The target is a putative transcriptional regulator with C-terminal CBS domains, from Methylococcaceae.

Target sequence, possibly a single domain: MRIGDILKNKRLSLGLTQQELENRSGVTQSMISKLEQGQAENISIDALRRLARALSCLTVDLLPEKDKIKK

Starting minibinder sequence: SLESEQMLQKLIRLIDLAVSTNSSPEEKREVYAEAAEVAAEYGAEMARKIKEHYKRLAEKHGELRELAEKESKRADELVKELQ

Here is the predicted structure of the unmutated complex.
Amino acid sequence: MRIGDILKNKRLSLGLTQQELENRSGVTQSMISKLEQGQAENISIDALRRLARALSCLTVDLLPEKDKIKK
Amino acid sequence: SLESEQMLQKLIRLIDLAVSTNSSPEEKREVYAEAAEVAAEYGAEMARKIKEHYKRLAEKHGELRELAEKESKRADELVKELQ
Repeated sequence: MRIGDILKNKRLSLGLTQQELENRSGVTQSMISKLEQGQAENISIDALRRLARALSCLTVDLLPEKDKIKK
Repeated sequence: SLESEQMLQKLIRLIDLAVSTNSSPEEKREVYAEAAEVAAEYGAEMARKIKEHYKRLAEKHGELRELAEKESKRADELVKELQ
């Protein structure tokens, strides 16, 4: 699961549009769309923290789990 | 436990992300402080693991050394309060 998948799920669970998330976070709607579509390869820690605050979750909650816990 | 191990891995990745991006020393410190606070809620063992991870990164990245010492002392105080 990518960061974009987690982001989309949390945004939709709050009933927010991408534009409304931009208004809360300061991260552009274009960047949010790219992240959710898997088109953005990198995100700054500042953007990630802003998104987490706007979604009322911990920054760590936006990070995906690895495919395996061990090897 | 599985939940604890998954949280540990997420916190490690959060710290690694903060160190690997072009962020200010203040932003790196705030990320570590958030990670340490979450780790302390899971207990002293997780708090120690996060402290050791950040300490290893600080040795690798000299710019973080002073900040790591401050946060290490804060984490130790939180662990004492939980006991």

All structures and effects on binding here are computed estimates, presumably reasonable but not measured.

Trial 1 changes binder leucine 11 to lysine, glutamate 27 to lysine and valine 38 to phenylalanine. In the starting design, the initial baseline, Leu11 in helix 1 rests on target Val60. In helix 2, Glu27 lies near the similarly charged target Asp46, and Val38 grazes target Leu58. The result is a large loss of predicted affinity. The variant has no reliable placement on the target. A charge against Val60 may be responsible, but the three effects cannot be separated.

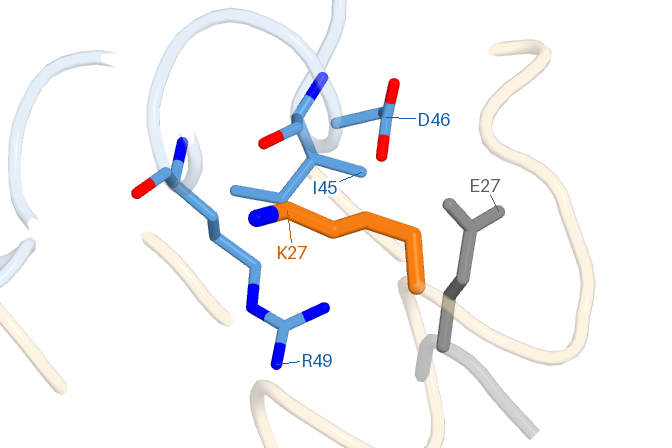
Glutamate 27 to lysine, overlaid on the baseline pose near target Ile45, Asp46 and Arg49, with the old side chain gray, the new one orange and target residues blue. Throughout, dashed lines are the polar contacts of just the one model drawn; the text counts only contacts that most of the models share.

Trial 2 changes lysine 10 to histidine and leucine 17 to valine, both in binder helix 1. Lys10 contacts target Val60 and Glu65, while Leu17 meets target Ile45. Modelled with the target, the variant seems a much weaker binder. Its bound position is uncertain. Both replacements are shorter and may fail to reach their partners.

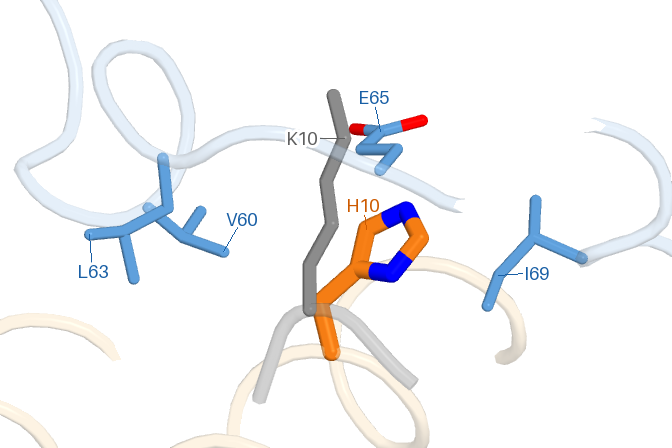
Lysine 10 to histidine, with target Val60, Leu63, Glu65 and Ile69.

Trial 3 changes binder leucine 2 to lysine and leucine 11 to lysine. Leu2, at the start of helix 1, only brushes target Ile69, whereas Leu11 sits against target Val60. The pair is predicted to be strongly affinity-lowering. No dependable complex emerges. Lys11 is the likelier cause, since burying a charge against valine sheds water without offering a polar partner.

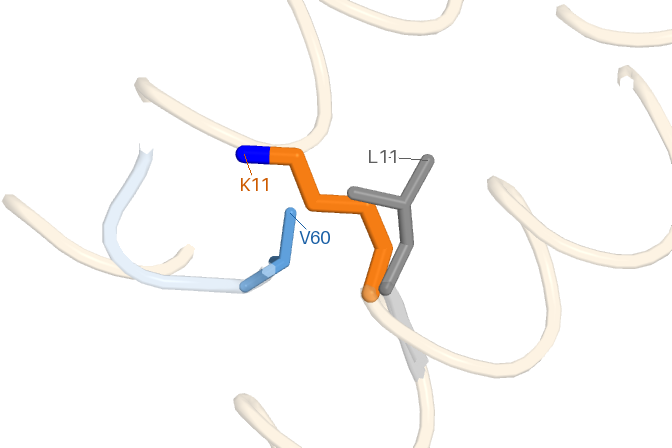
Leucine 11 to lysine, beside target Val60.

Trial 4 changes glutamate 34 to serine in binder helix 2. Glu34 lies against target Thr59 and hydrogen-bonds to both its backbone and its side chain. The variant is predicted to perform far worse than the baseline. This substitution alone leaves the binding geometry unresolved. Serine can form hydrogen bonds, but it probably lacks the reach and the paired acceptor oxygens of glutamate.

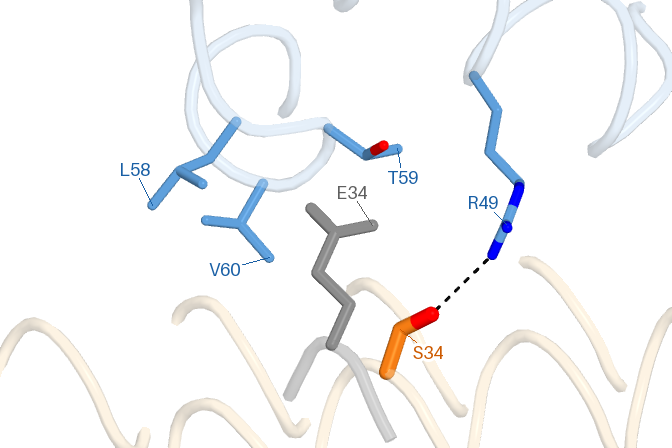
Glutamate 34 to serine, with target Arg49, Leu58, Thr59 and Val60.

Trial 5 changes leucine 2 to glutamate, glutamine 6 to arginine and arginine 13 to lysine, all in binder helix 1. Leu2 and Gln6 skim target Ile69 and Glu65, respectively. Arg13 hydrogen-bonds to the backbone of target Pro64 and touches target Lys66. With these substitutions the modelled interaction is essentially undisturbed, and the baseline stays. Glu2 has no persistent contact, Arg6 leans on target Glu65, and Lys13 keeps both of arginine's contacts. One long, positive side chain apparently stands in for another at position 13.

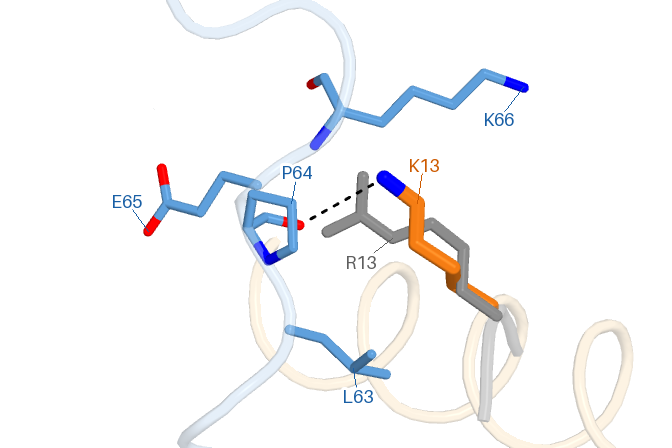
Arginine 13 to lysine, with target Leu63, Pro64, Glu65 and Lys66.

Trial 6 changes binder leucine 11 to alanine, at the contact with target Val60. Predicted affinity falls. The variant cannot be placed with confidence. Alanine adds no charge and suits a helix, so the loss suggests that leucine's nonpolar bulk matters in itself.

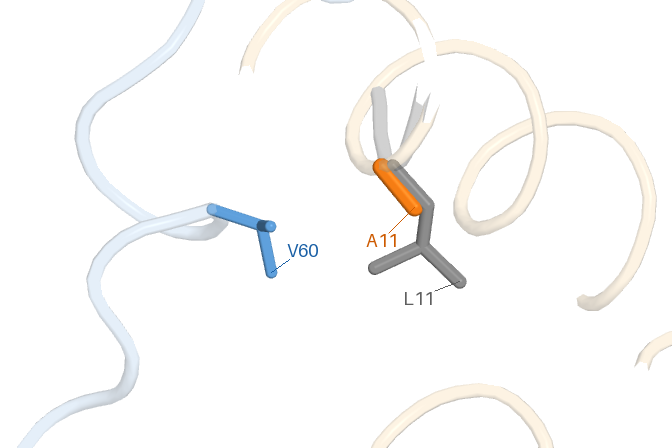
Leucine 11 to alanine, beside target Val60.

Trial 7 changes binder lysine 10 to arginine, leucine 11 to phenylalanine and leucine 14 to lysine. Along this face of helix 1, Lys10 touches target Val60 and Glu65, Leu11 shares Val60, and Leu14 covers target Thr59 and Leu63. In the modelled complex, the variant appears to bind much more weakly. Its contacts cannot be assigned. Lys14 may bring charge into a largely nonpolar patch, and Phe11 may crowd it, though neither is tested alone.

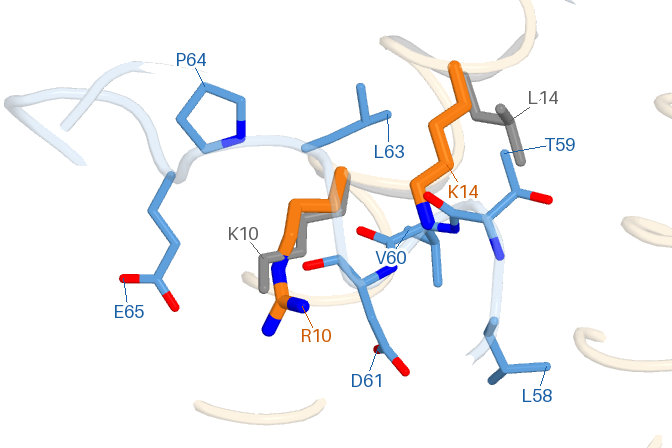
Leucine 14 to lysine and lysine 10 to arginine, overlaid on the baseline pose near target Thr59, Val60, Leu63 and Glu65.

Trial 8 changes binder lysine 10 to tyrosine, serine 23 to leucine and glutamate 27 to histidine. Lys10 lies along target Val60 and Glu65, the loop residue Ser23 lightly touches target Ile45, and Glu27 neighbors target Asp46. The prediction classes this set as sharply affinity-lowering. No convincing arrangement is found. Added bulk at position 10 or 23 could outweigh any relief of charge repulsion at 27.

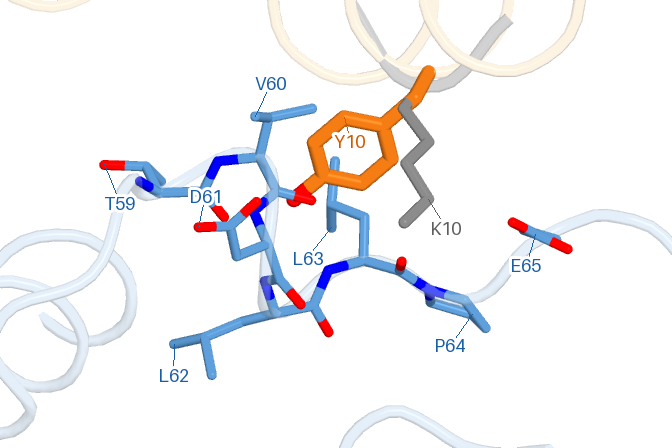
Lysine 10 to tyrosine, overlaid on the baseline pose near target Val60, Leu63, Pro64 and Glu65.

Trial 9 changes binder leucine 17 to alanine, where helix 1 meets target Ile45. Against the target, the variant is expected to do worse than the baseline. Its docking is uncertain. A methyl group probably covers too little of Ile45, which also fits the loss with valine here in trial 2.

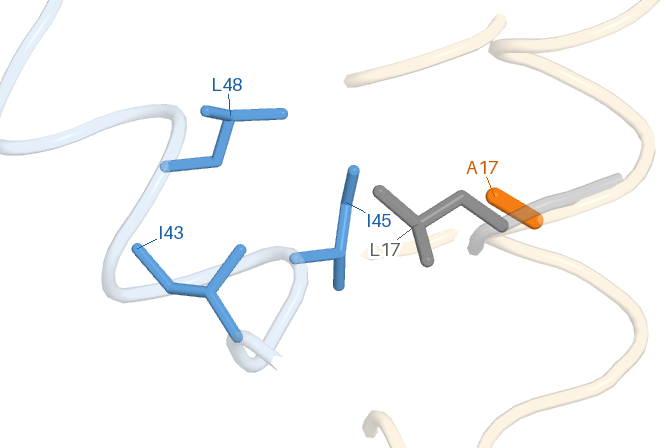
Leucine 17 to alanine, with target Ile43, Ile45 and Leu48.

Trial 10 changes threonine 21 to glutamine at the end of binder helix 1. Thr21 makes only glancing contact with target Ile45. The substitution reinforces the predicted interaction, and this variant becomes the baseline. Gln21 hydrogen-bonds to the backbone of target Ile43 and Ile45 and rests on target Ser44. Its longer side chain seems to carry an amide, both donor and acceptor, to backbone groups beyond threonine's reach.

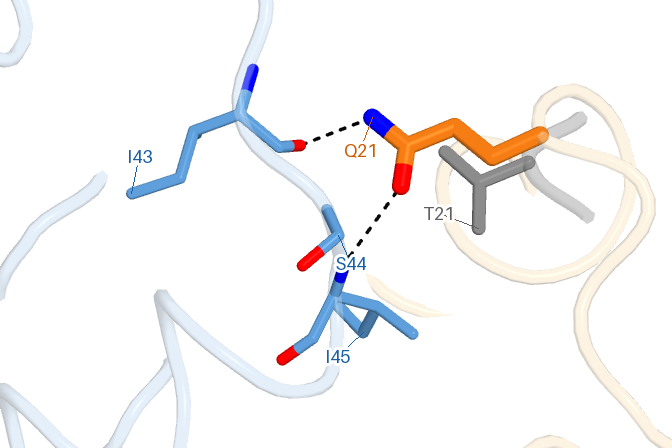
Threonine 21 to glutamine, with target Ile43, Ser44 and Ile45.

Trial 11 changes binder leucine 11 to aspartate, with Gln21 now in place. Leu11 still sits on target Val60. Computed affinity drops steeply. There is no trustworthy bound structure. Aspartate likely both removes nonpolar contact and puts a charge where it is poorly solvated.

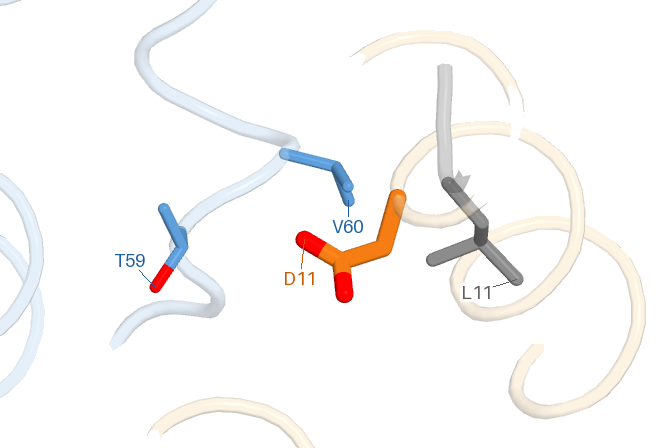
Leucine 11 to aspartate, with target Thr59 and Val60.

Trial 12 changes binder lysine 10 to methionine and leucine 14 to isoleucine. In this baseline, Lys10 touches target Val60 and forms a salt bridge with target Glu65, while Leu14 contacts target Thr59 and Leu63. As modelled, the variant seems a weaker binder. Its position on the target is unsettled. Methionine cannot keep the salt bridge, and isoleucine branches closer to the backbone than leucine, so either could contribute.

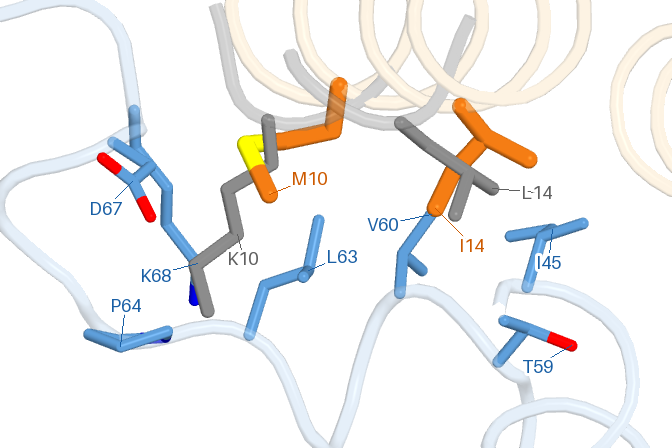
Leucine 14 to isoleucine and lysine 10 to methionine, with target residues including Thr59, Val60, Leu63 and Pro64.

Trial 13 changes binder leucine 11 to histidine and glutamate 34 to lysine. Leu11 contacts target Val60, and Glu34 hydrogen-bonds to target Thr59. The combination is computed to be severely affinity-lowering. It yields no reliable contacts. Histidine is more polar than leucine, and lysine's ammonium group cannot accept hydrogen bonds, so both sites plausibly suffer.

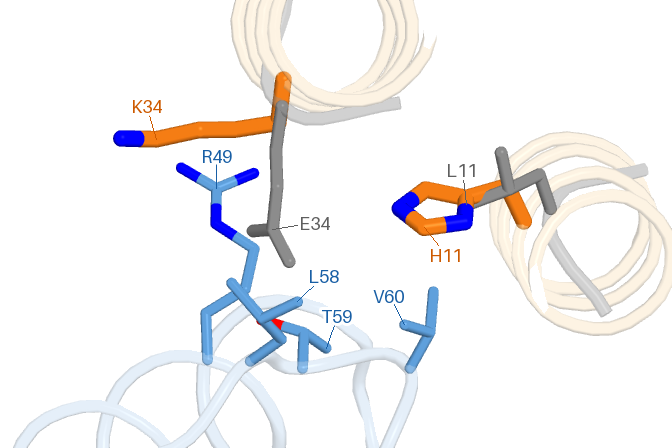
Glutamate 34 to lysine and leucine 11 to histidine, with target Arg49, Leu58, Thr59 and Val60.

Trial 14 changes binder leucine 17 to methionine and glutamate 27 to aspartate. Leu17 lies on target Ile45, and Glu27 is close to target Asp46. The variant is predicted to perform far better than the baseline, and both substitutions carry forward. Met17 keeps the Ile45 contact. Asp27 fits against target Ile45 and Asp46 and forms a salt bridge with target Arg49, while binder Glu30 loses its own bridge to that arginine. The like charge of Asp46 remains nearby. The shorter acid may position its carboxylate better, and flexible methionine may mold to Ile45, but their shares are unknown.

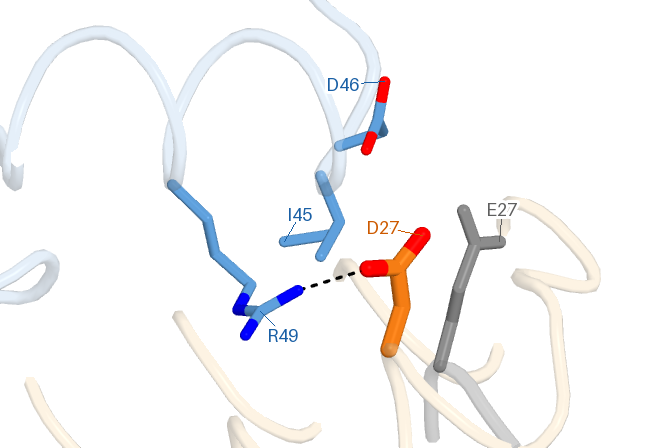
Glutamate 27 to aspartate, with target Ile45, Asp46 and Arg49.

Trial 15 changes binder serine 23 to alanine, glutamate 41 to lysine and leucine 82 to tyrosine. Ser23 just reaches target Ile45 from the loop. Glu41 in helix 2 and Leu82 in helix 4 have no lasting target contact. Together the substitutions greatly reinforce the modelled interaction, and all three enter the baseline. Ala23 settles against Ile45, and binder Gln6 gains contact with target Glu65, while Lys41 and Tyr82 find no consistent partner on the target. Alanine may suit the nonpolar Ile45 better than serine, but the contacts do not fully explain so large a gain.

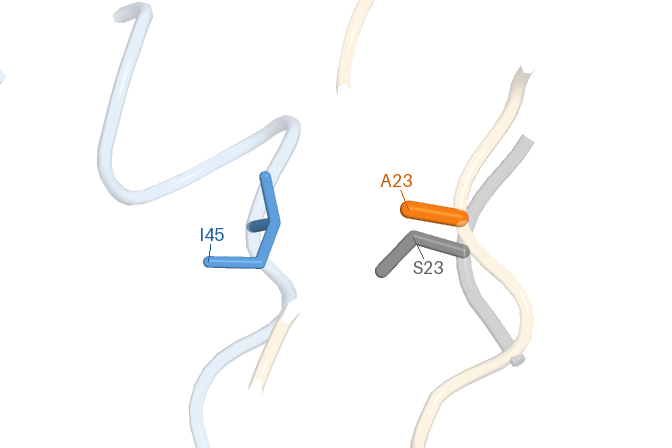
Serine 23 to alanine, beside target Ile45.

Trial 16 changes binder lysine 10 to phenylalanine and glutamate 34 to isoleucine. Lys10 now runs along target Leu63, Pro64 and Glu65, hydrogen-bonding to the Leu63 backbone. Glu34 touches target Leu58 and Thr59 and hydrogen-bonds to the Thr59 side chain and the backbone of target Thr59 and Val60. The outcome is a large loss of predicted affinity. No well-defined complex results. Neither new side chain can make those hydrogen bonds, which is the probable reason.

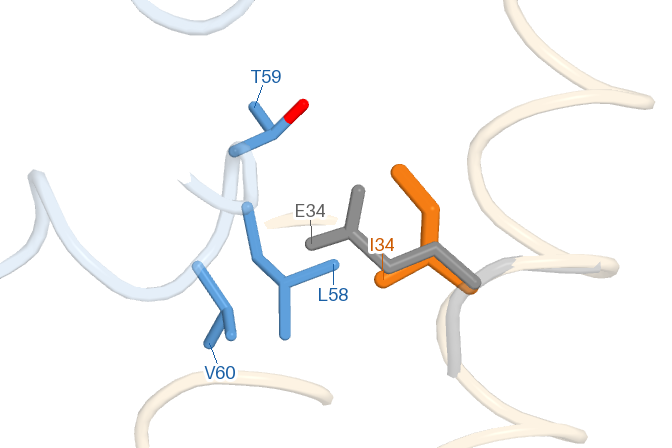
Glutamate 34 to isoleucine, overlaid on the baseline pose near target Leu58, Thr59 and Val60.

Trial 17 changes binder glutamate 34 to methionine, at the same hydrogen bonds to target Thr59 and Val60. Modelled in complex, the variant appears a weaker binder and is not kept. Met34 lies against target Leu58 and Val60 without those bonds. Binder Glu30 regains its salt bridge with target Arg49, and binder Val31 loses contact with target Ile45. Similar length and nonpolar contact apparently cannot replace the carboxylate.

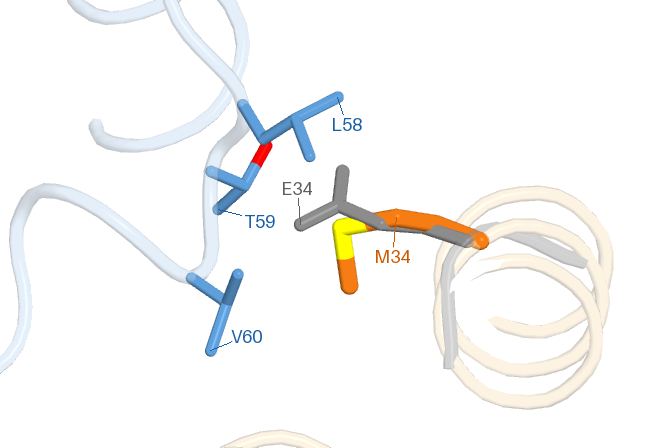
Glutamate 34 to methionine, with target Leu58, Thr59 and Val60.

The best design is the trial 15 variant, which differs from the start by Met17, Gln21, Ala23, Asp27, Lys41 and Tyr82. It has a confidently modelled interface and is predicted to bind far better than the starting design.

Final sequence: SLESEQMLQKLIRLIDMAVSQNASPEDKREVYAEAAEVAAKYGAEMARKIKEHYKRLAEKHGELRELAEKESKRADELVKEYQ

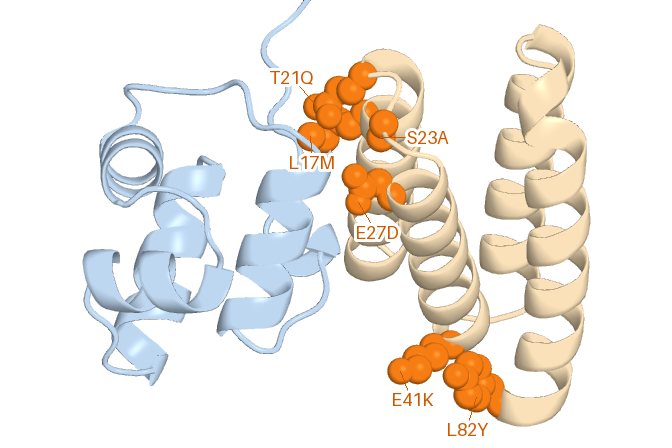
The whole final complex, with the target pale blue, the binder pale orange and side chains that differ from the start as orange spheres.

The predictions favor a binder that covers two nonpolar patches on this target. Binder Leu11 and Leu14, with Met7, cover the area around target Val60 and Leu63. Binder Met17, Ala18, Ala23 and Val31 surround target Ile45, and position 17 appears to need a sizeable nonpolar side chain.

They also favor polar side chains that reach the target's backbone: binder Glu34 at target Thr59 and Val60, and binder Gln21 at target Ile43 and Ile45. Single substitutions support both. Support for binder Lys10 near target Leu63 and Glu65, and for binder Asp27 beside target Arg49, comes only from combined substitutions, as does that for Leu14, Met17 and Ala23. Binder position 13 seems to accept arginine or lysine.

The predictions disfavor charge at binder position 11, alanine at 11 or 17, and replacing the carboxylate at 34. Less certainly, they disfavor aromatic rings at 10 and charge at 14.